# Reading a minibinder's interface with RsfS

A tryptophan lies on a strand of our target, among aromatic and aliphatic neighbours. That target is the ribosomal silencing factor RsfS from Bacteroidota, and facing it are the second and third helices of a 70-residue minibinder. Every structure and every change in binding here comes from computation, and none has been measured.

Our target: MITHDLRVMADAMLDKKAQNVIDIDLRPLGTAITDHFMICNADSTTNVNAIADNVIKMMREEGRKPIRTQGMENNFWIILDYGDIVAHIFLTEYREFYRLEDLWADAPHKEYKPRRVPKTKKTVTDAE

Our starting binder: MSEEERKEFERVKKEIIELLDEIKENADIDPIKPLIPLFYRWIDEIKSVEDLKKLREPVRKLLDKILENR

Here is the predicted structure of the unmutated complex.
Amino acid sequence: MITHDLRVMADAMLDKKAQNVIDIDLRPLGTAITDHFMICNADSTTNVNAIADNVIKMMREEGRKPIRTQGMENNFWIILDYGDIVAHIFLTEYREFYRLEDLWADAPHKEYKPRRVPKTKKTVTDAE
Amino acid sequence: MSEEERKEFERVKKEIIELLDEIKENADIDPIKPLIPLFYRWIDEIKSVEDLKKLREPVRKLLDKILENR
């Protein structure tokens, strides 16, 4: 179910401290190619990479793998293309420069925020 | 698809490909480079001229953004 997959992806992003996690619902625009963009950013290329890795890991646990990954050679703008959902993980300065989400400003947007209930984290932090 | 719709589809497709080619030529090390294969996939999968036209403005706006930064 796409709503569940969006939640899994957003949680994976937030677990690695992604900022400004949004979902753009492209379905009302009538395109037949992608249903959702999920967009986030981080302030370092190391964190951009960590977010992308965690998205891939958590989506794989849901039985999904990307059709294509792009941008992991420099981590300035990573695209994880799952077909119906496309994740965009930006270094902050490039999100601010390109303003990708403004190209679809008329589409519905949903923001995902960290959960407010402080409990023991389920994730094992790698190094750092 | 009618012959008129097919001709319009190919005209719009060529226009978008020319814009993407220009982005590609100006984005050698630019962070936008990962987006280009996504647009090519979309062009290959879109079947109607109406849907294809919806890509034209986003692609043009991205090109303008790259050229501004020159």
């Amino acid at each position: 179910m796409i709503t569940h997959d969006l939640r899994v992806m957003a949680d994976a992003m937030l677990d690695k401290k992604a900022q400004n996690v949004i979902d753009i619902d492209l379905r009302p625009l009538g395109t037949a190619i992608t249903d959702h963009f999920m967009i986030c950013n981080a302030d370092s290329t190391t964190n951009v990479n960590a977010i992308a890795d965690n998205v891939i890991k958590m989506m794989r646990e849901e039985g999904r793998k990307p059709i294509r990954t792009q941008g992991m050679e420099n981590n300035f703008w990573i695209i994880l293309d799952y077909g119906d959902i496309v994740a965009h993980i930006f270094l902050t300065e490039y999100r601010e420069f390109y303003r990708l989400e403004d190209l679809w400003a008329d589409a519905p947007h949903k923001e995902y925020k960290p959960r407010r209930v402080p409990k023991t984290k389920k994730t094992v932090t790698d190094a750092e | 698809m009618s012959e008129e719709e097919r001709k319009e589809f190919e005209r719009v497709k060529k226009e978008i490909i020319e814009l993407l080619d220009e982005i590609k030529e100006n984005a050698d090390i630019d962070p936008i480079k990962p987006l280009i294969p996504l647009f090519y996939r979309w062009i290959d999968e879109i079947k109607s001229v109406e849907d294809l036209k919806k890509l034209r403005e986003p692609v043009r706006k991205l090109l303008d953004k790259i050229l501004e930064n020159r």

## Round 1: R41G

For R41G, we compute weaker binding than at the start. Binder Arg41, on helix 2, forms a salt bridge with target Asp81. Glycine cannot pair with that charge and may also loosen the helix, though the variant has no reliable placement to inspect.

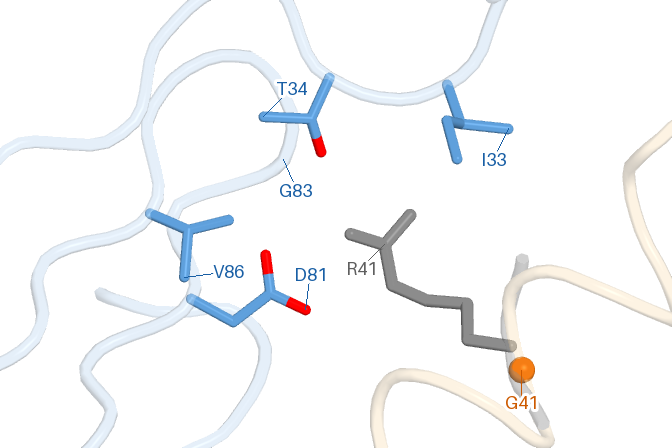
R41G laid onto the earlier pose near target Asp81, with the old side chain gray, the new one orange and target residues blue. Dashes in these pictures mark polar contacts in a single prediction; the text goes by what most predictions agree on, which may be fewer bonds.

## Round 2: L38E

The binder with L38E should bind less avidly than the best design so far. Its Leu38, on helix 2, rests against target Val86. The glutamate's position is uncertain, but burying a charge against valine is probably costly.

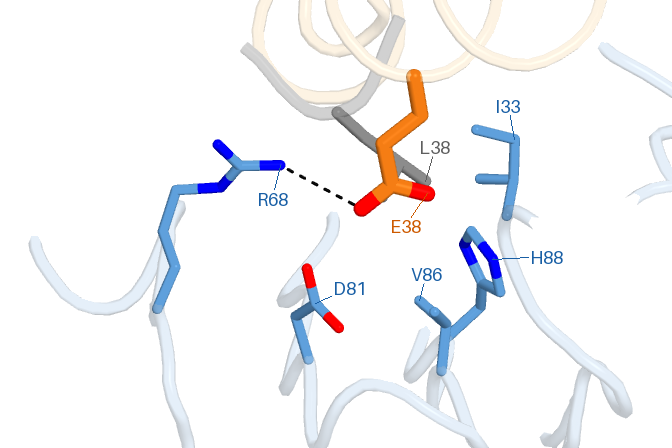
L38E with target Arg68, Asp81, Val86 and His88.

## Round 3: W42L

Here we examine W42L, and predicted binding is diminished. On helix 2, binder Trp42 covers target Ile33, Thr34, Phe37 and Trp104, and hydrogen-bonds to Thr34. The leucine variant docks inconclusively, perhaps for want of a broad, flat ring.

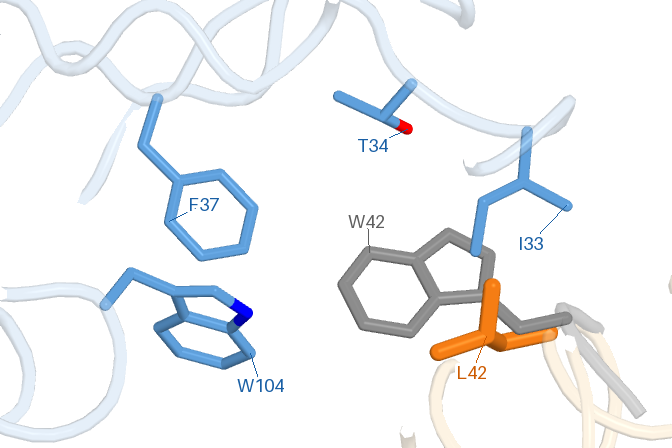
W42L laid onto the earlier pose, with target Ile33, Thr34, Phe37 and Trp104.

## Round 4: K65F

For K65F, the computed result is far weaker binding. Binder Lys65, on helix 3, lies along target Phe97 and Tyr98. Another ring might seem at home there, but no trustworthy complex emerges, and the contacts do not tell us why.

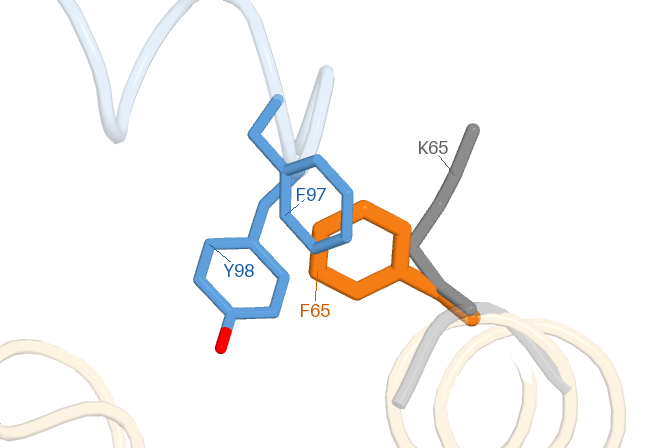
K65F laid onto the earlier pose, beside target Phe97 and Tyr98.

## Round 5: W42F

With W42F, the binder is expected to bind far more avidly than the starting design, and we carry this mutation forward. Phe42 keeps the packing against target Ile33, Thr34 and Phe37, giving up Trp104 and the hydrogen bond to Thr34. Meanwhile, binder Arg41 gains a hydrogen bond to the backbone of target Gly83. The smaller ring may let the helix seat better while retaining the flat face that leucine lacks.

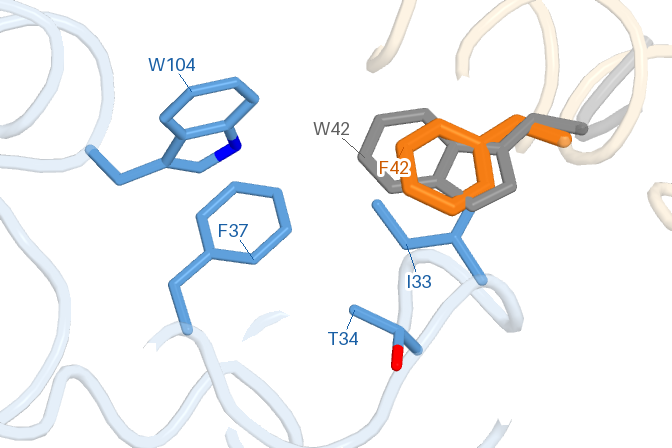
W42F among target Ile33, Thr34, Phe37 and Trp104.

## Round 6: F42Y

Now consider F42Y, which greatly diminishes predicted binding. We add only a hydroxyl to the ring facing target Ile33, Thr34 and Phe37, yet the binder can no longer be placed with confidence. Taken together, the variants suggest a snug site that prefers a compact, nonpolar aromatic ring.

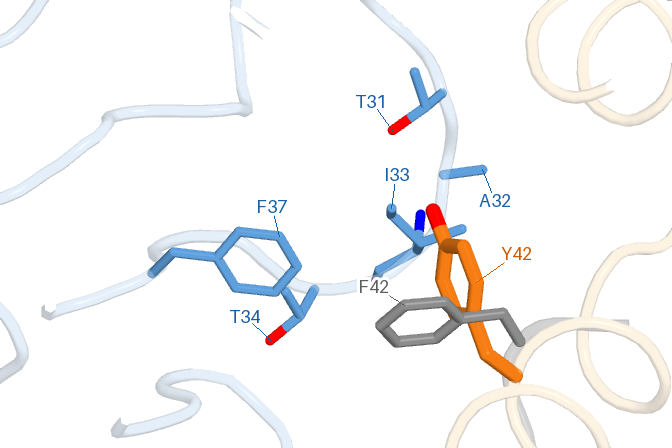
F42Y laid onto the earlier pose, near target Ile33, Thr34 and Phe37.

## Round 7: P31M

For P31M, we compute weaker binding. Binder Pro31, early in helix 2, touches target Phe76 and Tyr94; methionine keeps Tyr94 but trades Phe76 for Tyr98. The backbone of binder Asp30 gains a hydrogen bond to target Asn74, while binder Lys65 leaves target Phe97. The gains apparently fail to cover the lost packing and the cost of ordering a flexible side chain.

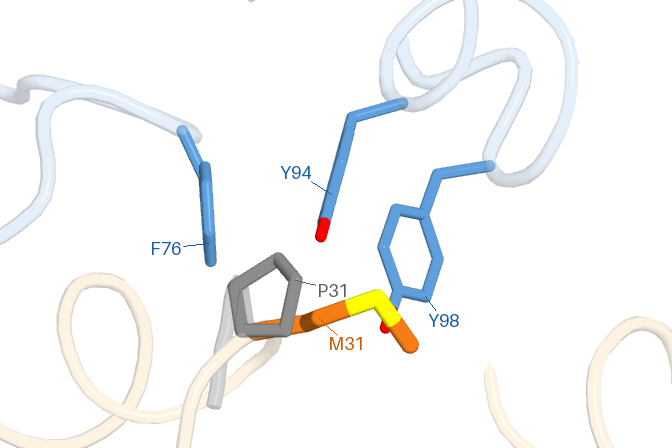
P31M with target Phe76, Tyr94 and Tyr98.

## Round 8: D51A

The D51A binder should bind much less avidly than the best design so far. Its Asp51, on helix 3, sits against Thr31 in a target loop. Alanine shortens that reach and removes a charge, but with the resulting complex unresolved, this modest contact hardly explains so large a loss.

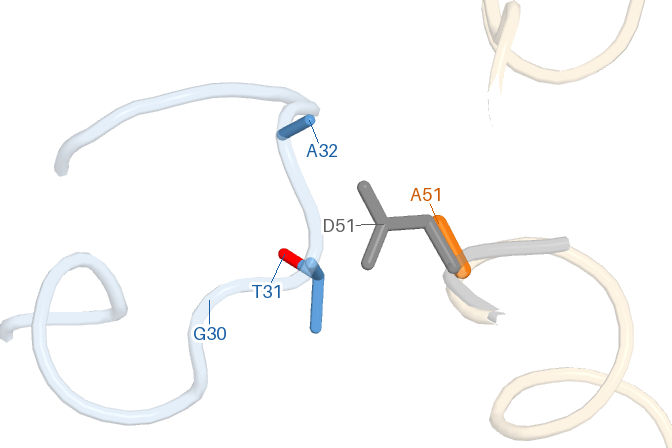
D51A laid onto the earlier pose, beside target Gly30, Thr31 and Ala32.

## Round 9: P34S

We turn to P34S, and modelled binding falls sharply. Binder Pro34, on helix 2, nestles against target Gln70, Gly71 and Ile79, whereas serine only grazes Arg68, Gln70 and Ile79. The binder shifts: its Ile29 finds target Trp77 and Tyr98, but its Pro31 and Pro37 lose packing, and its Asp30 approaches the like charge of target Glu73. Proline's rigid ring probably helps hold the helix in register.

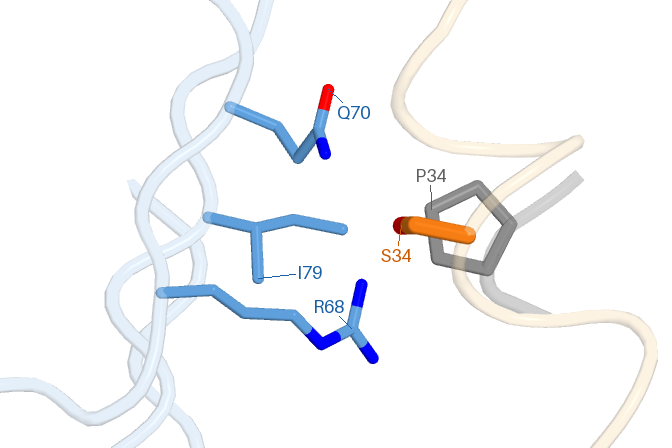
P34S with the old binder laid onto the new pose, near target Arg68, Gln70 and Ile79.

## Round 10: P58W

The calculation for P58W gives far weaker binding. Binder Pro58, on helix 3, fits against target Leu103 and Trp104. Tryptophan is plausibly too bulky for that space, although we have no dependable structure to show a clash.

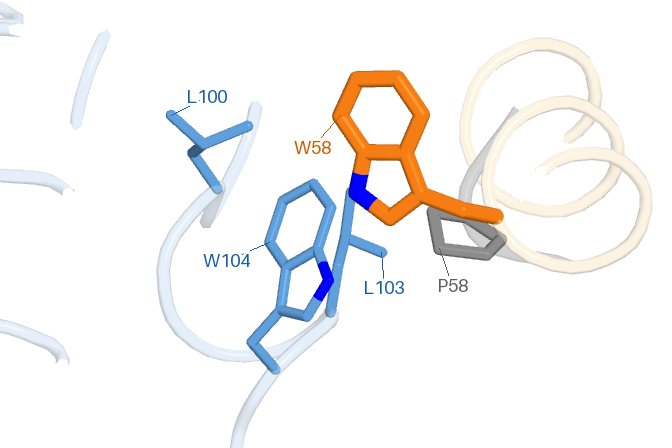
P58W laid onto the earlier pose, with target Leu100, Leu103 and Trp104.

## Round 11: L35D

With L35D, the binder is predicted to bind far less avidly than the best design so far. Its Leu35, on helix 2, meets target Ile79 and Trp77, our opening tryptophan. No convincing arrangement appears for aspartate, which would presumably have to shed water against a greasy surface.

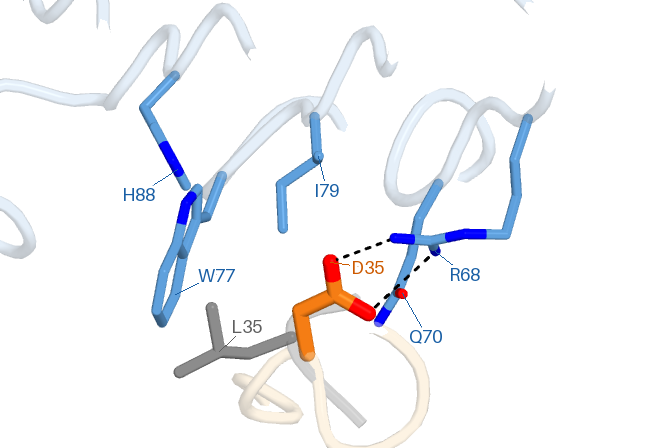
L35D with target Trp77, Ile79 and His88.

## Round 12: P31V

Here we examine P31V, and predicted binding is greatly enhanced, so it joins W42F in the best design so far. Valine keeps target Phe76 and Tyr94 and adds Tyr98. The backbone of binder Asp30 hydrogen-bonds to target Asn74, binder Ile66 reaches target Tyr98, and binder Lys65 exchanges target Phe97 for a salt bridge with Asp102. Binder Pro58 and Lys61 let go of target Leu103.

Recall that methionine also brings in target Tyr98 and Asn74. Valine's advantage may be a compact, branched shape that does so without surrendering Phe76.

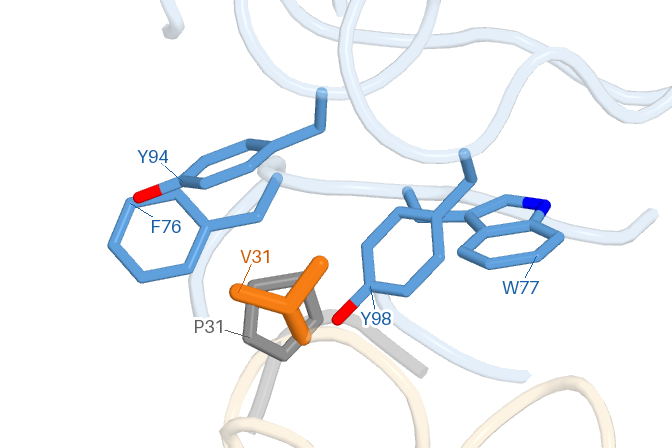
P31V among target Phe76, Trp77, Tyr94 and Tyr98.

## Round 13: P34N

For P34N, we compute much weaker binding. Asparagine retains target Gln70 and Ile79, loses Gly71, and hydrogen-bonds to the backbone of Trp77. But binder Asp30, Pro37 and Leu38 part from target Asn74, Gln70 and Ile79, respectively. As with serine, replacing this proline seems to unsettle its neighbours.

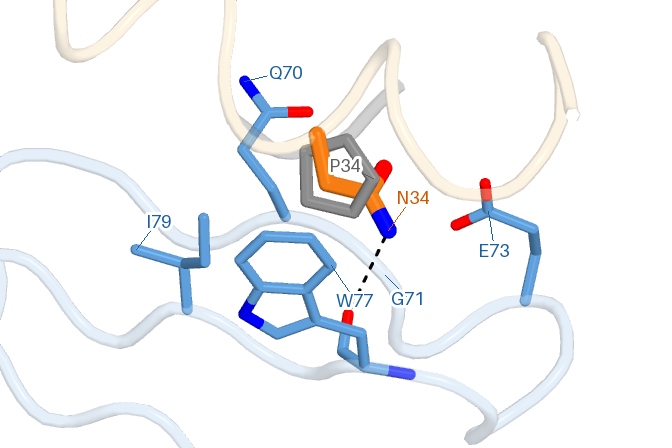
P34N with target Gln70, Gly71, Trp77 and Ile79.

## Round 14: N69Q

The N69Q binder should bind about as avidly as the best design so far. Its Asn69, on helix 3, leans on target Phe97; glutamine does too, and adds a hydrogen bond to that residue's backbone. The bond may merely replace one with water, and we keep asparagine.

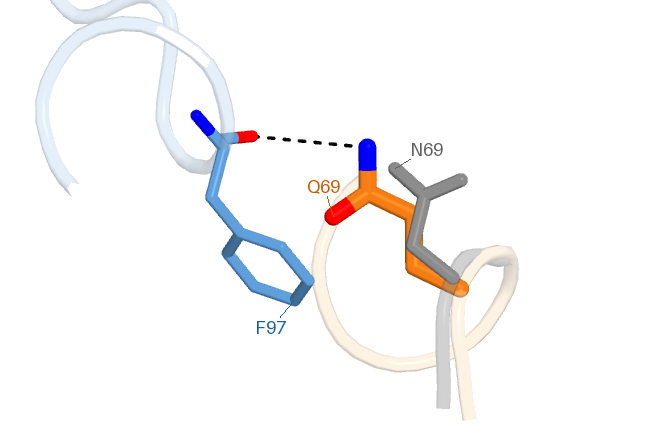
N69Q beside target Phe97.

## Round 15: P37N

Now consider P37N, which leaves predicted binding essentially unaffected. Binder Pro37, on helix 2, contacts target Arg68 and Gln70; asparagine keeps only Gln70, now with a hydrogen bond. New packing appears against target Phe37, Ile67 and Leu100, while links to Gly71, Gly83 and Asp102 disappear. The changes seem to cancel, and proline stays.

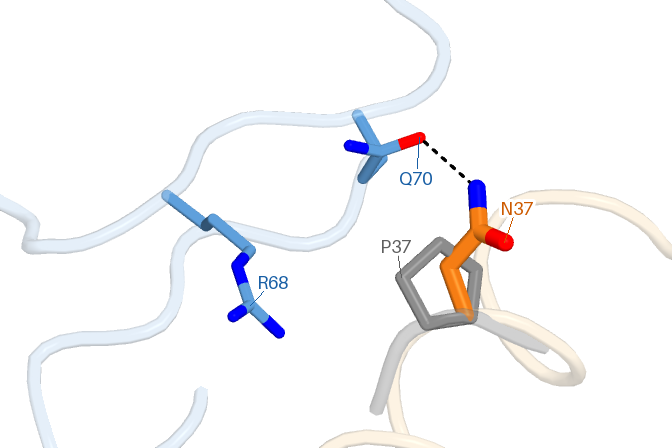
P37N with target Arg68 and Gln70.

## Round 16: K65Y

For K65Y, computed binding is about the same, so lysine stays. Binder Lys65 pairs with target Asp102 but lies near the positive Arg99. Tyrosine swaps both attraction and repulsion for packing against target Tyr98 and Arg99, plausibly an even trade. Phenylalanine fares much worse here, but on the starting binder, so we cannot credit the hydroxyl alone.

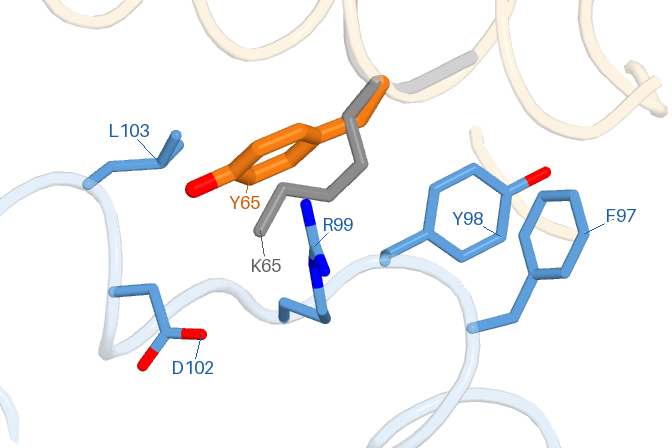
K65Y with target Tyr98, Arg99 and Asp102.

## P31V+W42F

The best design overall carries P31V+W42F and is predicted to bind far more tightly than the start, with a confidently modelled interface.

Its sequence: MSEEERKEFERVKKEIIELLDEIKENADIDVIKPLIPLFYRFIDEIKSVEDLKKLREPVRKLLDKILENR

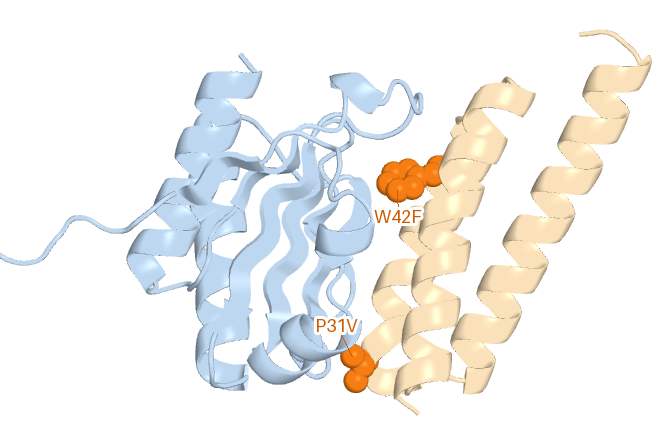
The whole complex, with the target pale blue, the binder pale orange, and binder Val31 and Phe42 as orange spheres.

So what does RsfS want? The predictions favor a closely fitted, nonpolar face on binder helix 2. That means a small branched side chain at 31 against target Phe76, Tyr94 and Tyr98, proline at 34, leucines at 35 and 38 over target Trp77, Ile79 and Val86, and phenylalanine at 42 against target Ile33, Thr34 and Phe37. Around that face, they favor binder Arg41 paired with target Asp81, binder Asp51 beside target Thr31, and the binder's compact Pro58 against target Trp104.

Binder positions 37, 65 and 69 accept asparagine, tyrosine and glutamine, respectively, without clear gain. The predictions argue against charges in the nonpolar face, polar replacements at 34, a hydroxyl on the ring at 42, and bulk at 58. On this surface, they reward side-chain fit more than an extra hydrogen bond.